Mutating a nanobody against a bacterial YCII-related protein

A tryptophan stands out at this site, on a helical stretch lined with other aromatic residues and a methionine. Nearby lie a proline-rich loop and several strands with small side chains. The target is a bacterial YCII-related domain-containing protein, possibly just one domain of it, and the binder is a 121-residue nanobody. All the structures and outcomes here come from computation, and none has been measured.

Target sequence: MKYLALIYSAPDAGPQPDSPEFGPYMAVWQSITDTYTNDGVMVAGEALQPVETATSIRIRNGKTELTDGPFAETKEHLGGFYMFECDTLDDAIRYAKMIPTTEHGTVEVRPIMTFE

Starting nanobody: QVQLVESGGGLVQPGGSLRLSCAASGITISNQLVGWYRQAPGKQRELVARSFRGKPPEYADSVKGRFTISRDNDKSTVYLQMNSLKPEDTAVYYCNIVFSFPGLGGKYDSWGQGTQVTVSS

Predicted complex (target, then binder):
Amino acid sequence: MKYLALIYSAPDAGPQPDSPEFGPYMAVWQSITDTYTNDGVMVAGEALQPVETATSIRIRNGKTELTDGPFAETKEHLGGFYMFECDTLDDAIRYAKMIPTTEHGTVEVRPIMTFE
Amino acid sequence: QVQLVESGGGLVQPGGSLRLSCAASGITISNQLVGWYRQAPGKQRELVARSFRGKPPEYADSVKGRFTISRDNDKSTVYLQMNSLKPEDTAVYYCNIVFSFPGLGGKYDSWGQGTQVTVSS
């Protein structure tokens, strides 16, 4: 079964690039990427550009409305995702708990709808 | 700690060539957005070239056809081959990595200290 892990963080959360913690923090990110690949559970994973690069689109009364930035105004912004393929939700949660963002943000795990 | 060190700058005549190198330590670059920027005196830093895995490199219009970005993931090194250099290319050239792991969403980057390129006759 496929699961989407949506990764949310506040703009200022987590270790900063000029801190001594940043190198080890990035090493954890590389390590989990290797683990997901080696275990054969990672179907996909992508990072999004910063939220200020977003464009929000809506159509009202036949008129297209474009707005810079994300649609939802929240303290935590979507930064990217992993797509896992594993047997159970408990397995997907186990892999998602490895994501460093769980310590300063939120990872939302949701099963992907299948029609077989 | 992630550190970026540029090298390969120098003084060159118009029409000449240089190859810039950026050695990254404390991170692998295979999944990162890597790039070269430059800043001439009195001007803002501008994009020269950037590369992301699985996509064609992006170049500033002023350098298209003359400059080529490349990388060696095994050596964690980014290159900028600069051919047909012009006086207008004179600037400090900076290496940049945008950390592109899914949870980071491109919100963090790192910069090198820069390497001077001077094109004059």

Numbering runs sequentially along each chain and follows no antibody scheme. At the start, CDR3 makes most of the interface. Its Phe101 and Leu104 lie against that tryptophan, the target's Trp29, and both also touch Met26, as does the binder's Phe99. From CDR1, Thr28 hydrogen-bonds to the target's Gln30. Every mutation is in the nanobody, and each variant is compared with the template, meaning the best design so far.

The first variant is Gly105Arg, at a CDR3 glycine that only grazes the target's Ala47, Leu48, Gln49, Pro50 and Gly79. Predicted binding is reduced, and the variant has no reliable placement on the target. This surface offers no acidic side chain, so a long, charged residue may be poorly accommodated. The glycine stays.

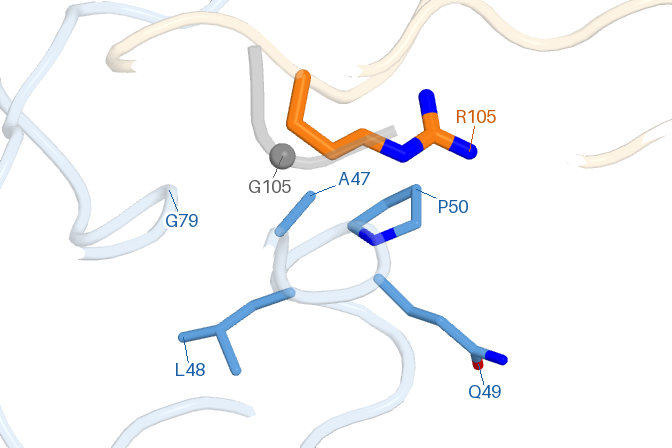
Gly105Arg is overlaid on the template's pose, with the old residue gray, the new one orange, and target residues Ala47 to Pro50 and Gly79 blue. Here and below, any dashes link polar atoms that lie close in one sampled model; only those that persist from model to model count as bonds in the text.

Tyr108His changes a ring that rests against the target's Pro17 and Phe22. The mutation is predicted to diminish binding, and no dependable pose emerges. Proline and phenylalanine form a greasy patch, which probably suits the smaller, more polar histidine less well. The template is kept.

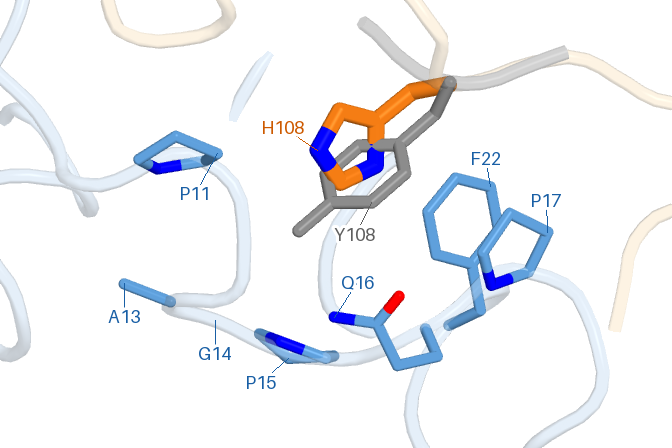
Tyr108His is overlaid on the template's pose, near target residues Gln16, Pro17 and Phe22.

Pro102Asn replaces the proline that sits against the target's Gly45, Glu46 and Tyr82. Predicted binding is reduced, with the docking left uncertain, so the mutation is dropped. Proline restricts the backbone as well as supplying a compact nonpolar surface, and asparagine may fall short in both respects.

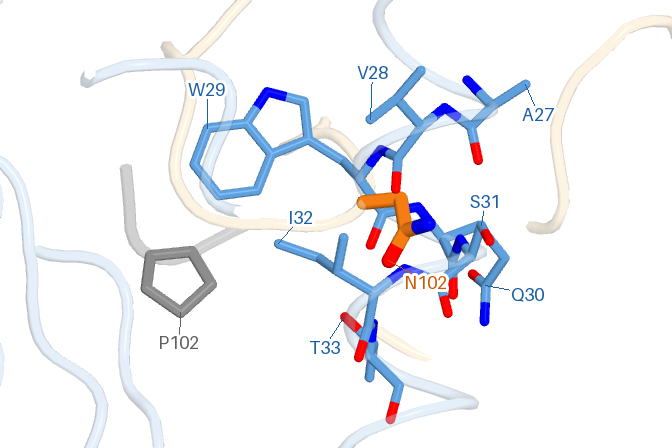
Pro102Asn is overlaid on the template's pose, with target residues Ala27 to Thr33.

Gly105Ile puts a branched hydrocarbon at the glycine that skims the target's Ala47 to Pro50 and Gly79. It is predicted to boost binding and becomes the template. The nanobody shifts, and Ile105 nestles against the target's Ser9, Pro11, Val51 and His77, forming a main-chain hydrogen bond with Val51. Elsewhere, the binder's Phe99 trades Met26 for Pro17, Phe101 gains Phe22 and Tyr25 while leaving Gln30, and Pro102 leaves Gly45. Isoleucine seems to fill a recess that glycine cannot and that would suit arginine's charge poorly, although the rearrangement may contribute too.

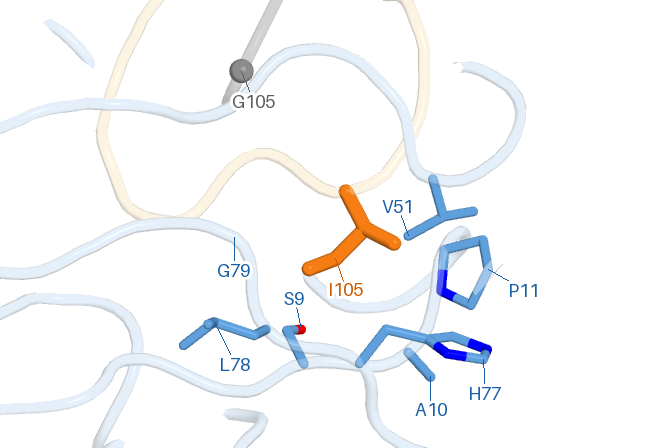
Gly105Ile is shown with the old binder overlaid on the new pose, among target residues Ser9, Pro11, Val51 and His77.

Next door, Gly106Arg alters a glycine that just brushes the target's Pro50. Predicted binding is improved, and the template now carries both Ile105 and Arg106. The arginine lies along the target's Pro11 and forms a salt bridge with Asp12, while the binder's Phe101 gives up its contact with Phe22. The contrast with Gly105Arg is instructive: the same side chain, one position along, has an acidic partner within reach, which probably explains the gain.

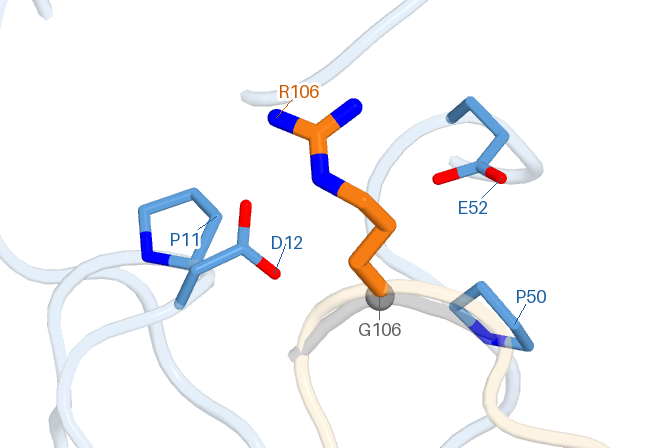
Gly106Arg is shown with target residues Pro11, Asp12, Pro50 and Glu52.

Gly103Ser adds a small polar side chain where the glycine makes only glancing contact with the target's Ile7, Trp29 and Thr101. Predicted binding is sharply reduced, and the complex cannot be placed with confidence. Light contact need not mean spare room. The loop may pass too close to the target for any side chain, or need a backbone conformation that favors glycine, which is retained.

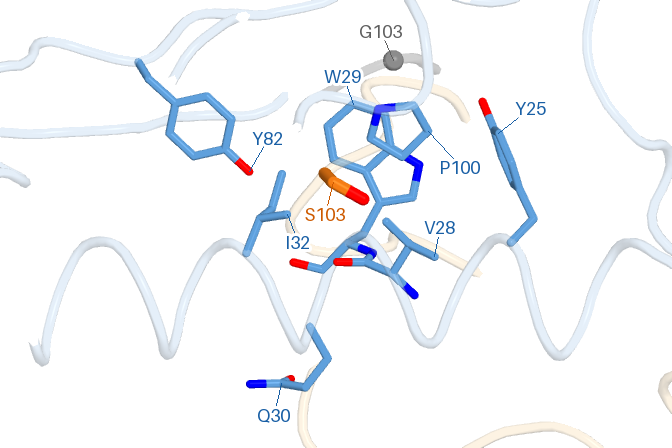
Gly103Ser is overlaid on the template's pose, near target residues Tyr25, Trp29 and Tyr82.

Leu104His changes a leucine that, in the present template, leans on the target's Pro50. It is predicted to diminish binding and is set aside. The histidine hydrogen-bonds to the backbone of the target's Leu48 but loses the Pro50 packing. Apparently the new bond does not make up for the fit of leucine's branched side chain.

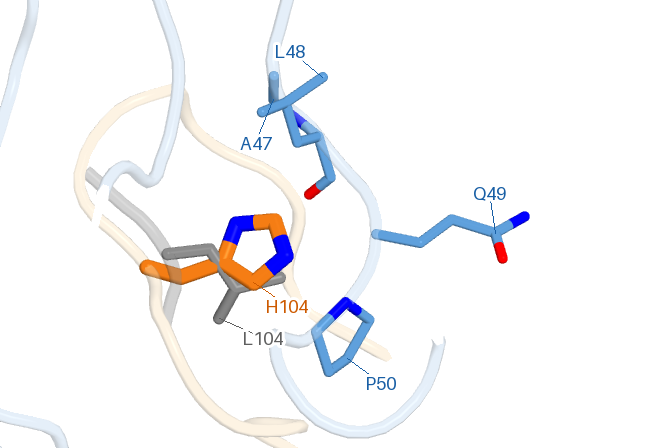
Leu104His is shown beside target residues Ala47 to Pro50.

Pro102Arg removes a proline that now touches the target's Trp29, Glu46, Ala47, Gly80 and Tyr82, with a main-chain hydrogen bond to Gly80. Predicted binding is greatly reduced. Arginine keeps only Trp29 and Ala47, and the nanobody moves. Its Leu33 and Phe52 reach the target's Glu52, and Phe52 also meets Thr53, but Val2 leaves Phe22, Ile27 leaves Met26, and Asn31 loses its hydrogen bond to Gln30. The niche seems shaped for proline, and no salt bridge forms with Glu46 to compensate. Pro102 stays.

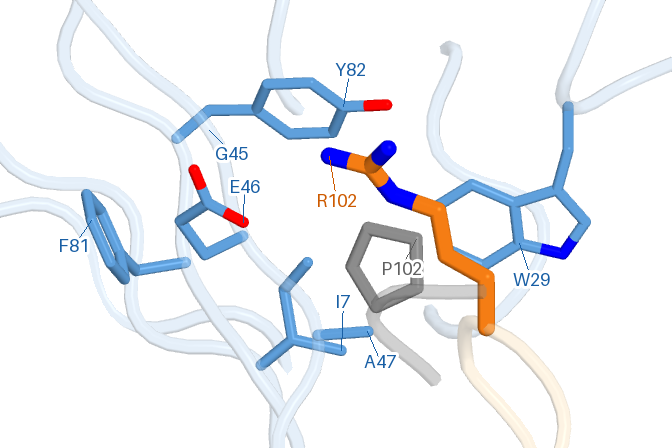
Pro102Arg is shown with target residues Trp29, Glu46, Ala47 and Tyr82.

Tyr108Met replaces the tyrosine, which at this stage hydrogen-bonds to the target's Gln16 as well as covering Pro17 and Phe22. The mutation is predicted to boost binding, and Met108 joins Ile105 and Arg106 in the template. Methionine keeps both packing partners and forgoes the hydrogen bond. The nanobody's N-terminus also gains contacts, Gln1 with the target's Asp18 and Val2 with Pro17. Taken with the histidine result, this suggests that the patch prefers a nonpolar side chain and does not need a ring. A flexible one may also let the N-terminus settle closer.

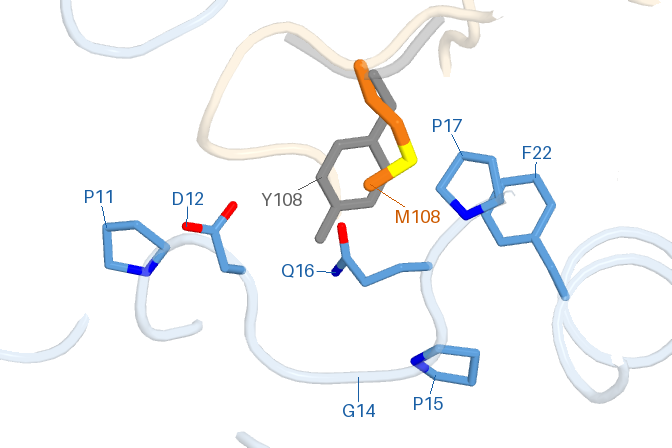
Tyr108Met is shown with target residues Gln16, Pro17 and Phe22.

Gly103Ala adds just a methyl group to the glycine, which lightly touches the target's Ile7, Ser9, Trp29 and Thr101. Predicted binding is much reduced, with no trustworthy pose, and the template stands. Since alanine fares badly as well, serine's hydroxyl is unlikely to be the whole problem. Crowding or backbone strain would account for both.

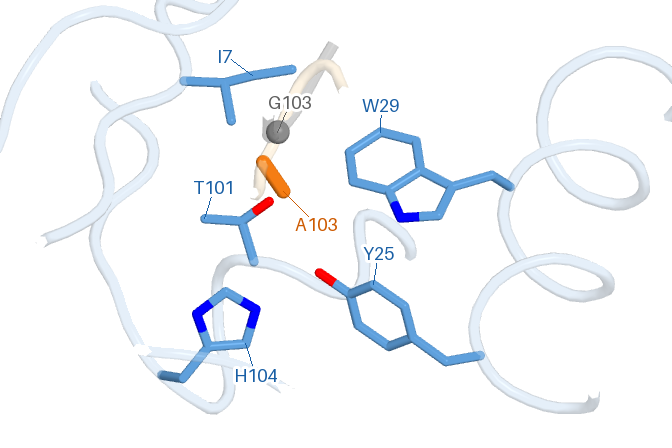
Gly103Ala is shown with target residues Ile7, Tyr25, Trp29 and Thr101.

Pro102Asn is tried again, now with the proline seated among the target's Trp29, Glu46, Ala47, Gly80 and Tyr82. This time it is predicted to diminish binding severely, again without a reliable pose, and it is dropped. The mutations gathered since the start evidently do not free the loop from its reliance on proline.

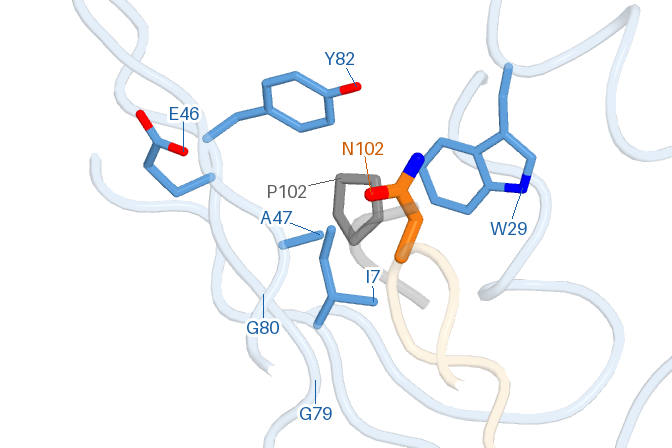
Pro102Asn is shown with target residues Trp29, Glu46, Ala47, Gly80 and Tyr82.

Phe99Tyr adds a hydroxyl to the ring that lies against the target's Pro17 and Phe22. Predicted binding is strongly reduced, and the nanobody's position becomes uncertain. The hydroxyl may clash, or be buried without a partner, but there are no dependable contacts to decide between these. Phenylalanine remains.

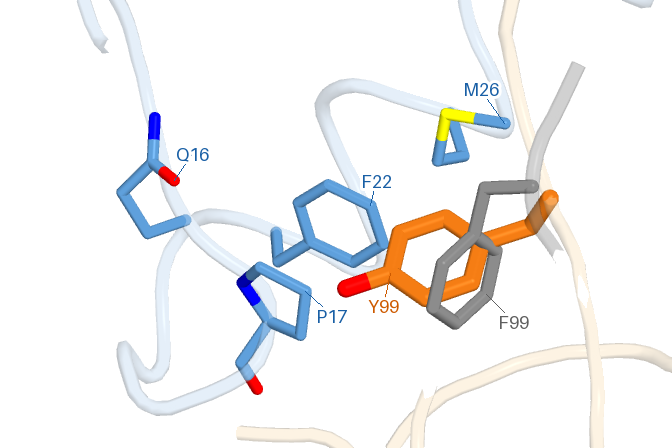
Phe99Tyr is overlaid on the template's pose, near target residues Gln16, Pro17, Phe22 and Met26.

Leu104Met swaps the leucine on the target's Pro50 for an unbranched residue of similar size. It is predicted to diminish binding greatly, yields no convincing pose, and is not kept. Leucine's modest contact does not explain so large an effect. With histidine also doing worse, leucine's particular shape may matter, perhaps in supporting the loop.

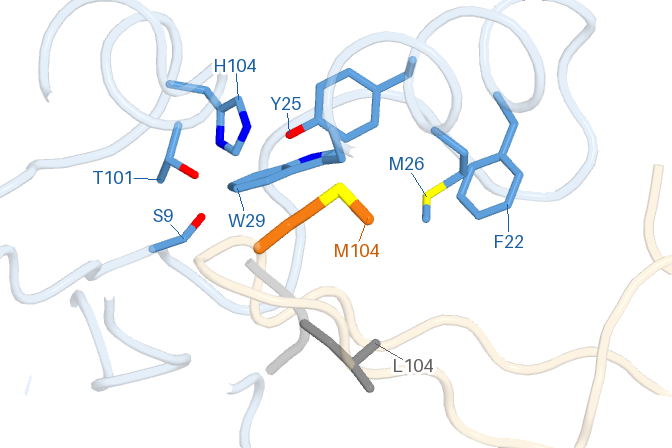
Leu104Met is shown with target residues Phe22, Tyr25, Met26 and Trp29.

Pro102Ser puts a small polar residue in place of the proline wedged between the target's Trp29 and the strand residues around Gly80. Predicted binding is far reduced, with no settled pose, so the proline stays. Serine is small enough that excess bulk is an unlikely cause. Loss of the ring's packing and rigidity would fit serine, asparagine and arginine alike.

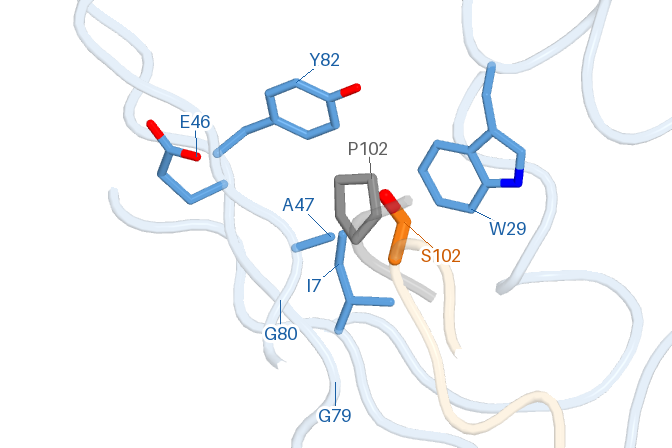
Pro102Ser is shown with target residues Trp29, Glu46, Ala47, Gly80 and Tyr82.

Arg106Met changes an arginine that, in this template, packs against the target's Pro11 and Asp12 and forms salt bridges with both Asp12 and Glu52. The mutation is predicted to diminish binding heavily, and the docking becomes unreliable. Methionine offers a long side chain without the charge, so the result supports the idea that pairing with the acids is what makes arginine useful. Arg106 is retained.

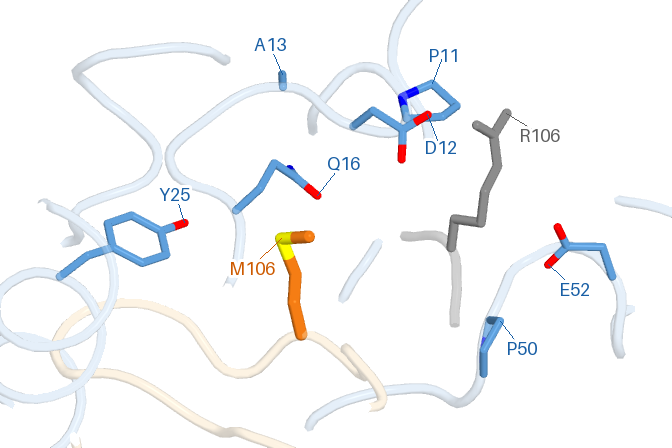
Arg106Met is overlaid on the template's pose, near target residues Pro11, Asp12 and Glu52.

Pro102Arg returns on the template containing Met108, where the proline still holds its niche and its main-chain bond to the target's Gly80. Predicted binding is again greatly reduced, and the variant is discarded. Arginine touches only Trp29. The nanobody shifts as before, bringing its Leu33 and Phe52 toward the target's Glu52, while Gln1 and Val2 lose main-chain hydrogen bonds to Ser19 and Pro17, and Val2 leaves Phe22. Disturbing this one position appears to unseat distant parts of the interface.

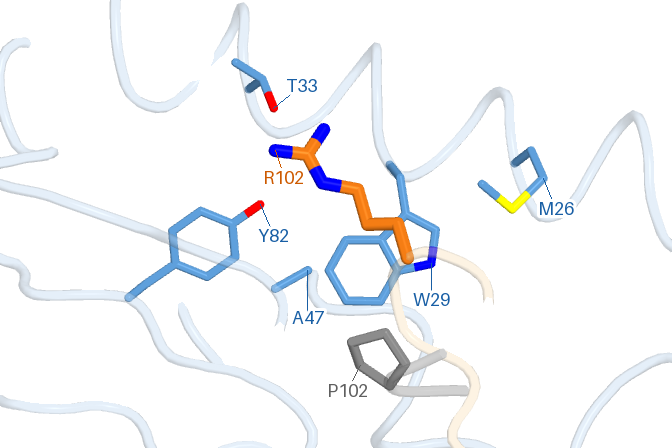
Pro102Arg is shown with the old binder overlaid on the new pose, near target residues Trp29, Ala47 and Tyr82.

Ile105Gly restores the starting residue, removing the side chain that contacts the target's Ser9, Pro11, Val51 and His77. Predicted binding is drastically reduced, and no secure pose is found. Arg106 and Met108 cannot make up for the loss, which suggests that isoleucine anchors this arrangement. It stays in the template.

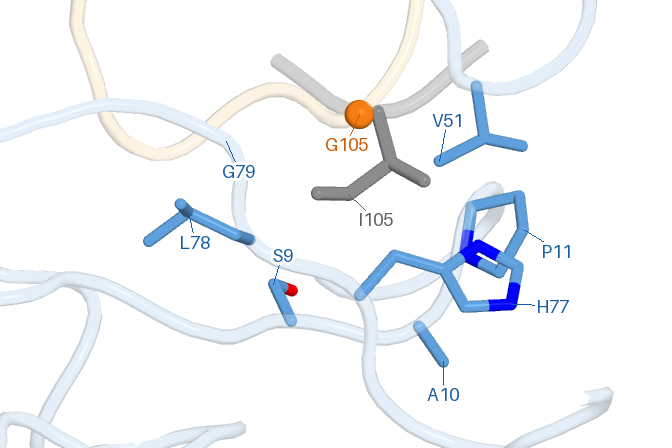
Ile105Gly is shown among target residues Ser9, Pro11, Val51 and His77.

Phe99Ile exchanges the ring on the target's Pro17 and Phe22 for a shorter, branched side chain. It is predicted to diminish binding substantially, leaving the pose in doubt, and is not adopted. Being nonpolar is apparently not enough here. Together with the tyrosine result, this points to a close fit around phenylalanine's flat, unsubstituted ring.

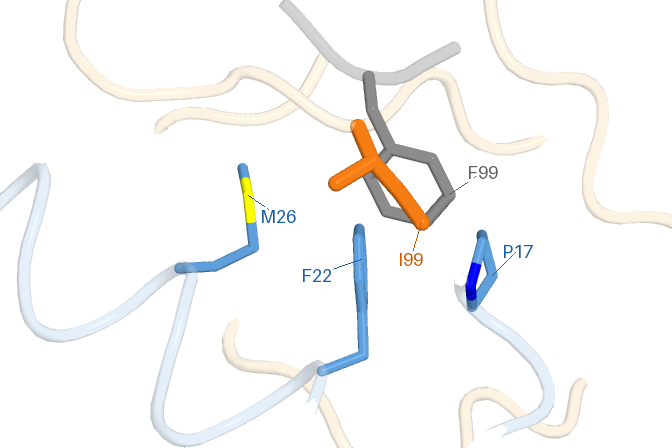
Phe99Ile is overlaid on the template's pose, near target residues Pro17, Phe22 and Met26.

Pro102Gly strips away the ring that contacts the target's Trp29, Ala47, Tyr82 and their neighbors. Predicted binding is severely reduced, without a credible pose, and the template is kept. Glycine adds neither bulk nor a polar group, so the likeliest cause is the one common to all the replacements here: the loss of proline's packing and backbone restraint.

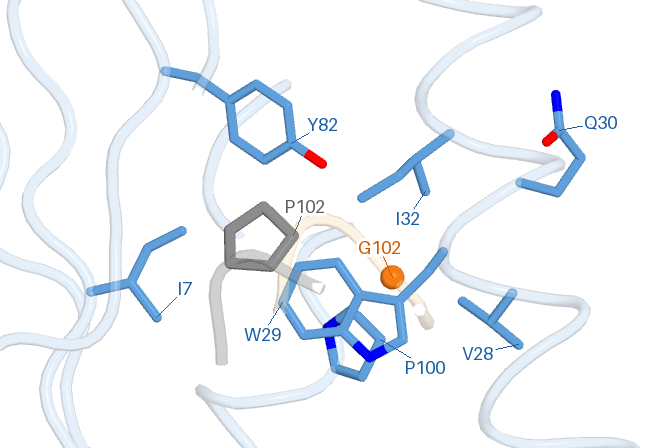
Pro102Gly is overlaid on the template's pose, near target residues Ile7, Trp29 and Tyr82.

The best design overall carries Gly105Ile, Gly106Arg and Tyr108Met. Its predicted binding is greatly improved over the start, though the modelled interface is only moderately certain.

Final nanobody: QVQLVESGGGLVQPGGSLRLSCAASGITISNQLVGWYRQAPGKQRELVARSFRGKPPEYADSVKGRFTISRDNDKSTVYLQMNSLKPEDTAVYYCNIVFSFPGLIRKMDSWGQGTQVTVSS

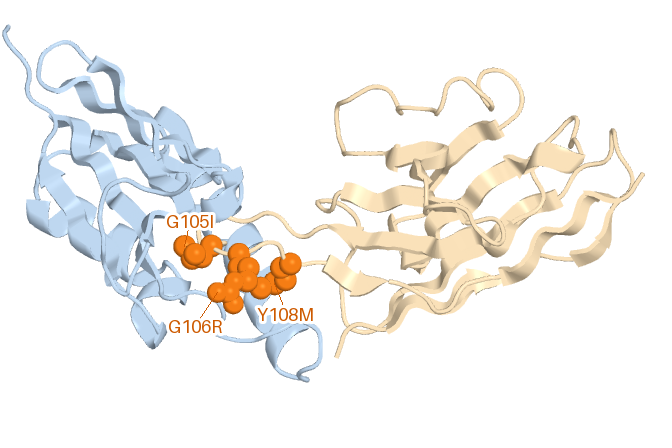
The final complex has the target in pale blue, the nanobody in pale orange, and the side chains that differ from the start as orange spheres.

Against this target, the predictions favor a closely fitted, mostly nonpolar CDR3 with one well-placed charge. They favor Pro102 between the target's Trp29 and the strands, Gly103 beside it, and Leu104 on Pro50. Position 105 does best with isoleucine in the recess by the target's Ser9, Pro11, Val51 and His77, and position 106 with arginine reaching Asp12 and Glu52. The target's Pro17 and Phe22 are best covered by phenylalanine at 99 and methionine at 108. The binder's Phe101 lies on Tyr25, Met26 and Trp29, with CDR1 and the N-terminus adding contacts nearby, though none of these is tested by mutation. The predictions argue against replacing Pro102, adding even a small side chain at 103, putting charge or a gap at 105, removing the charge at 106, or using histidine at 104 or 108. At 99 and 104, they disfavor even conservative substitutions.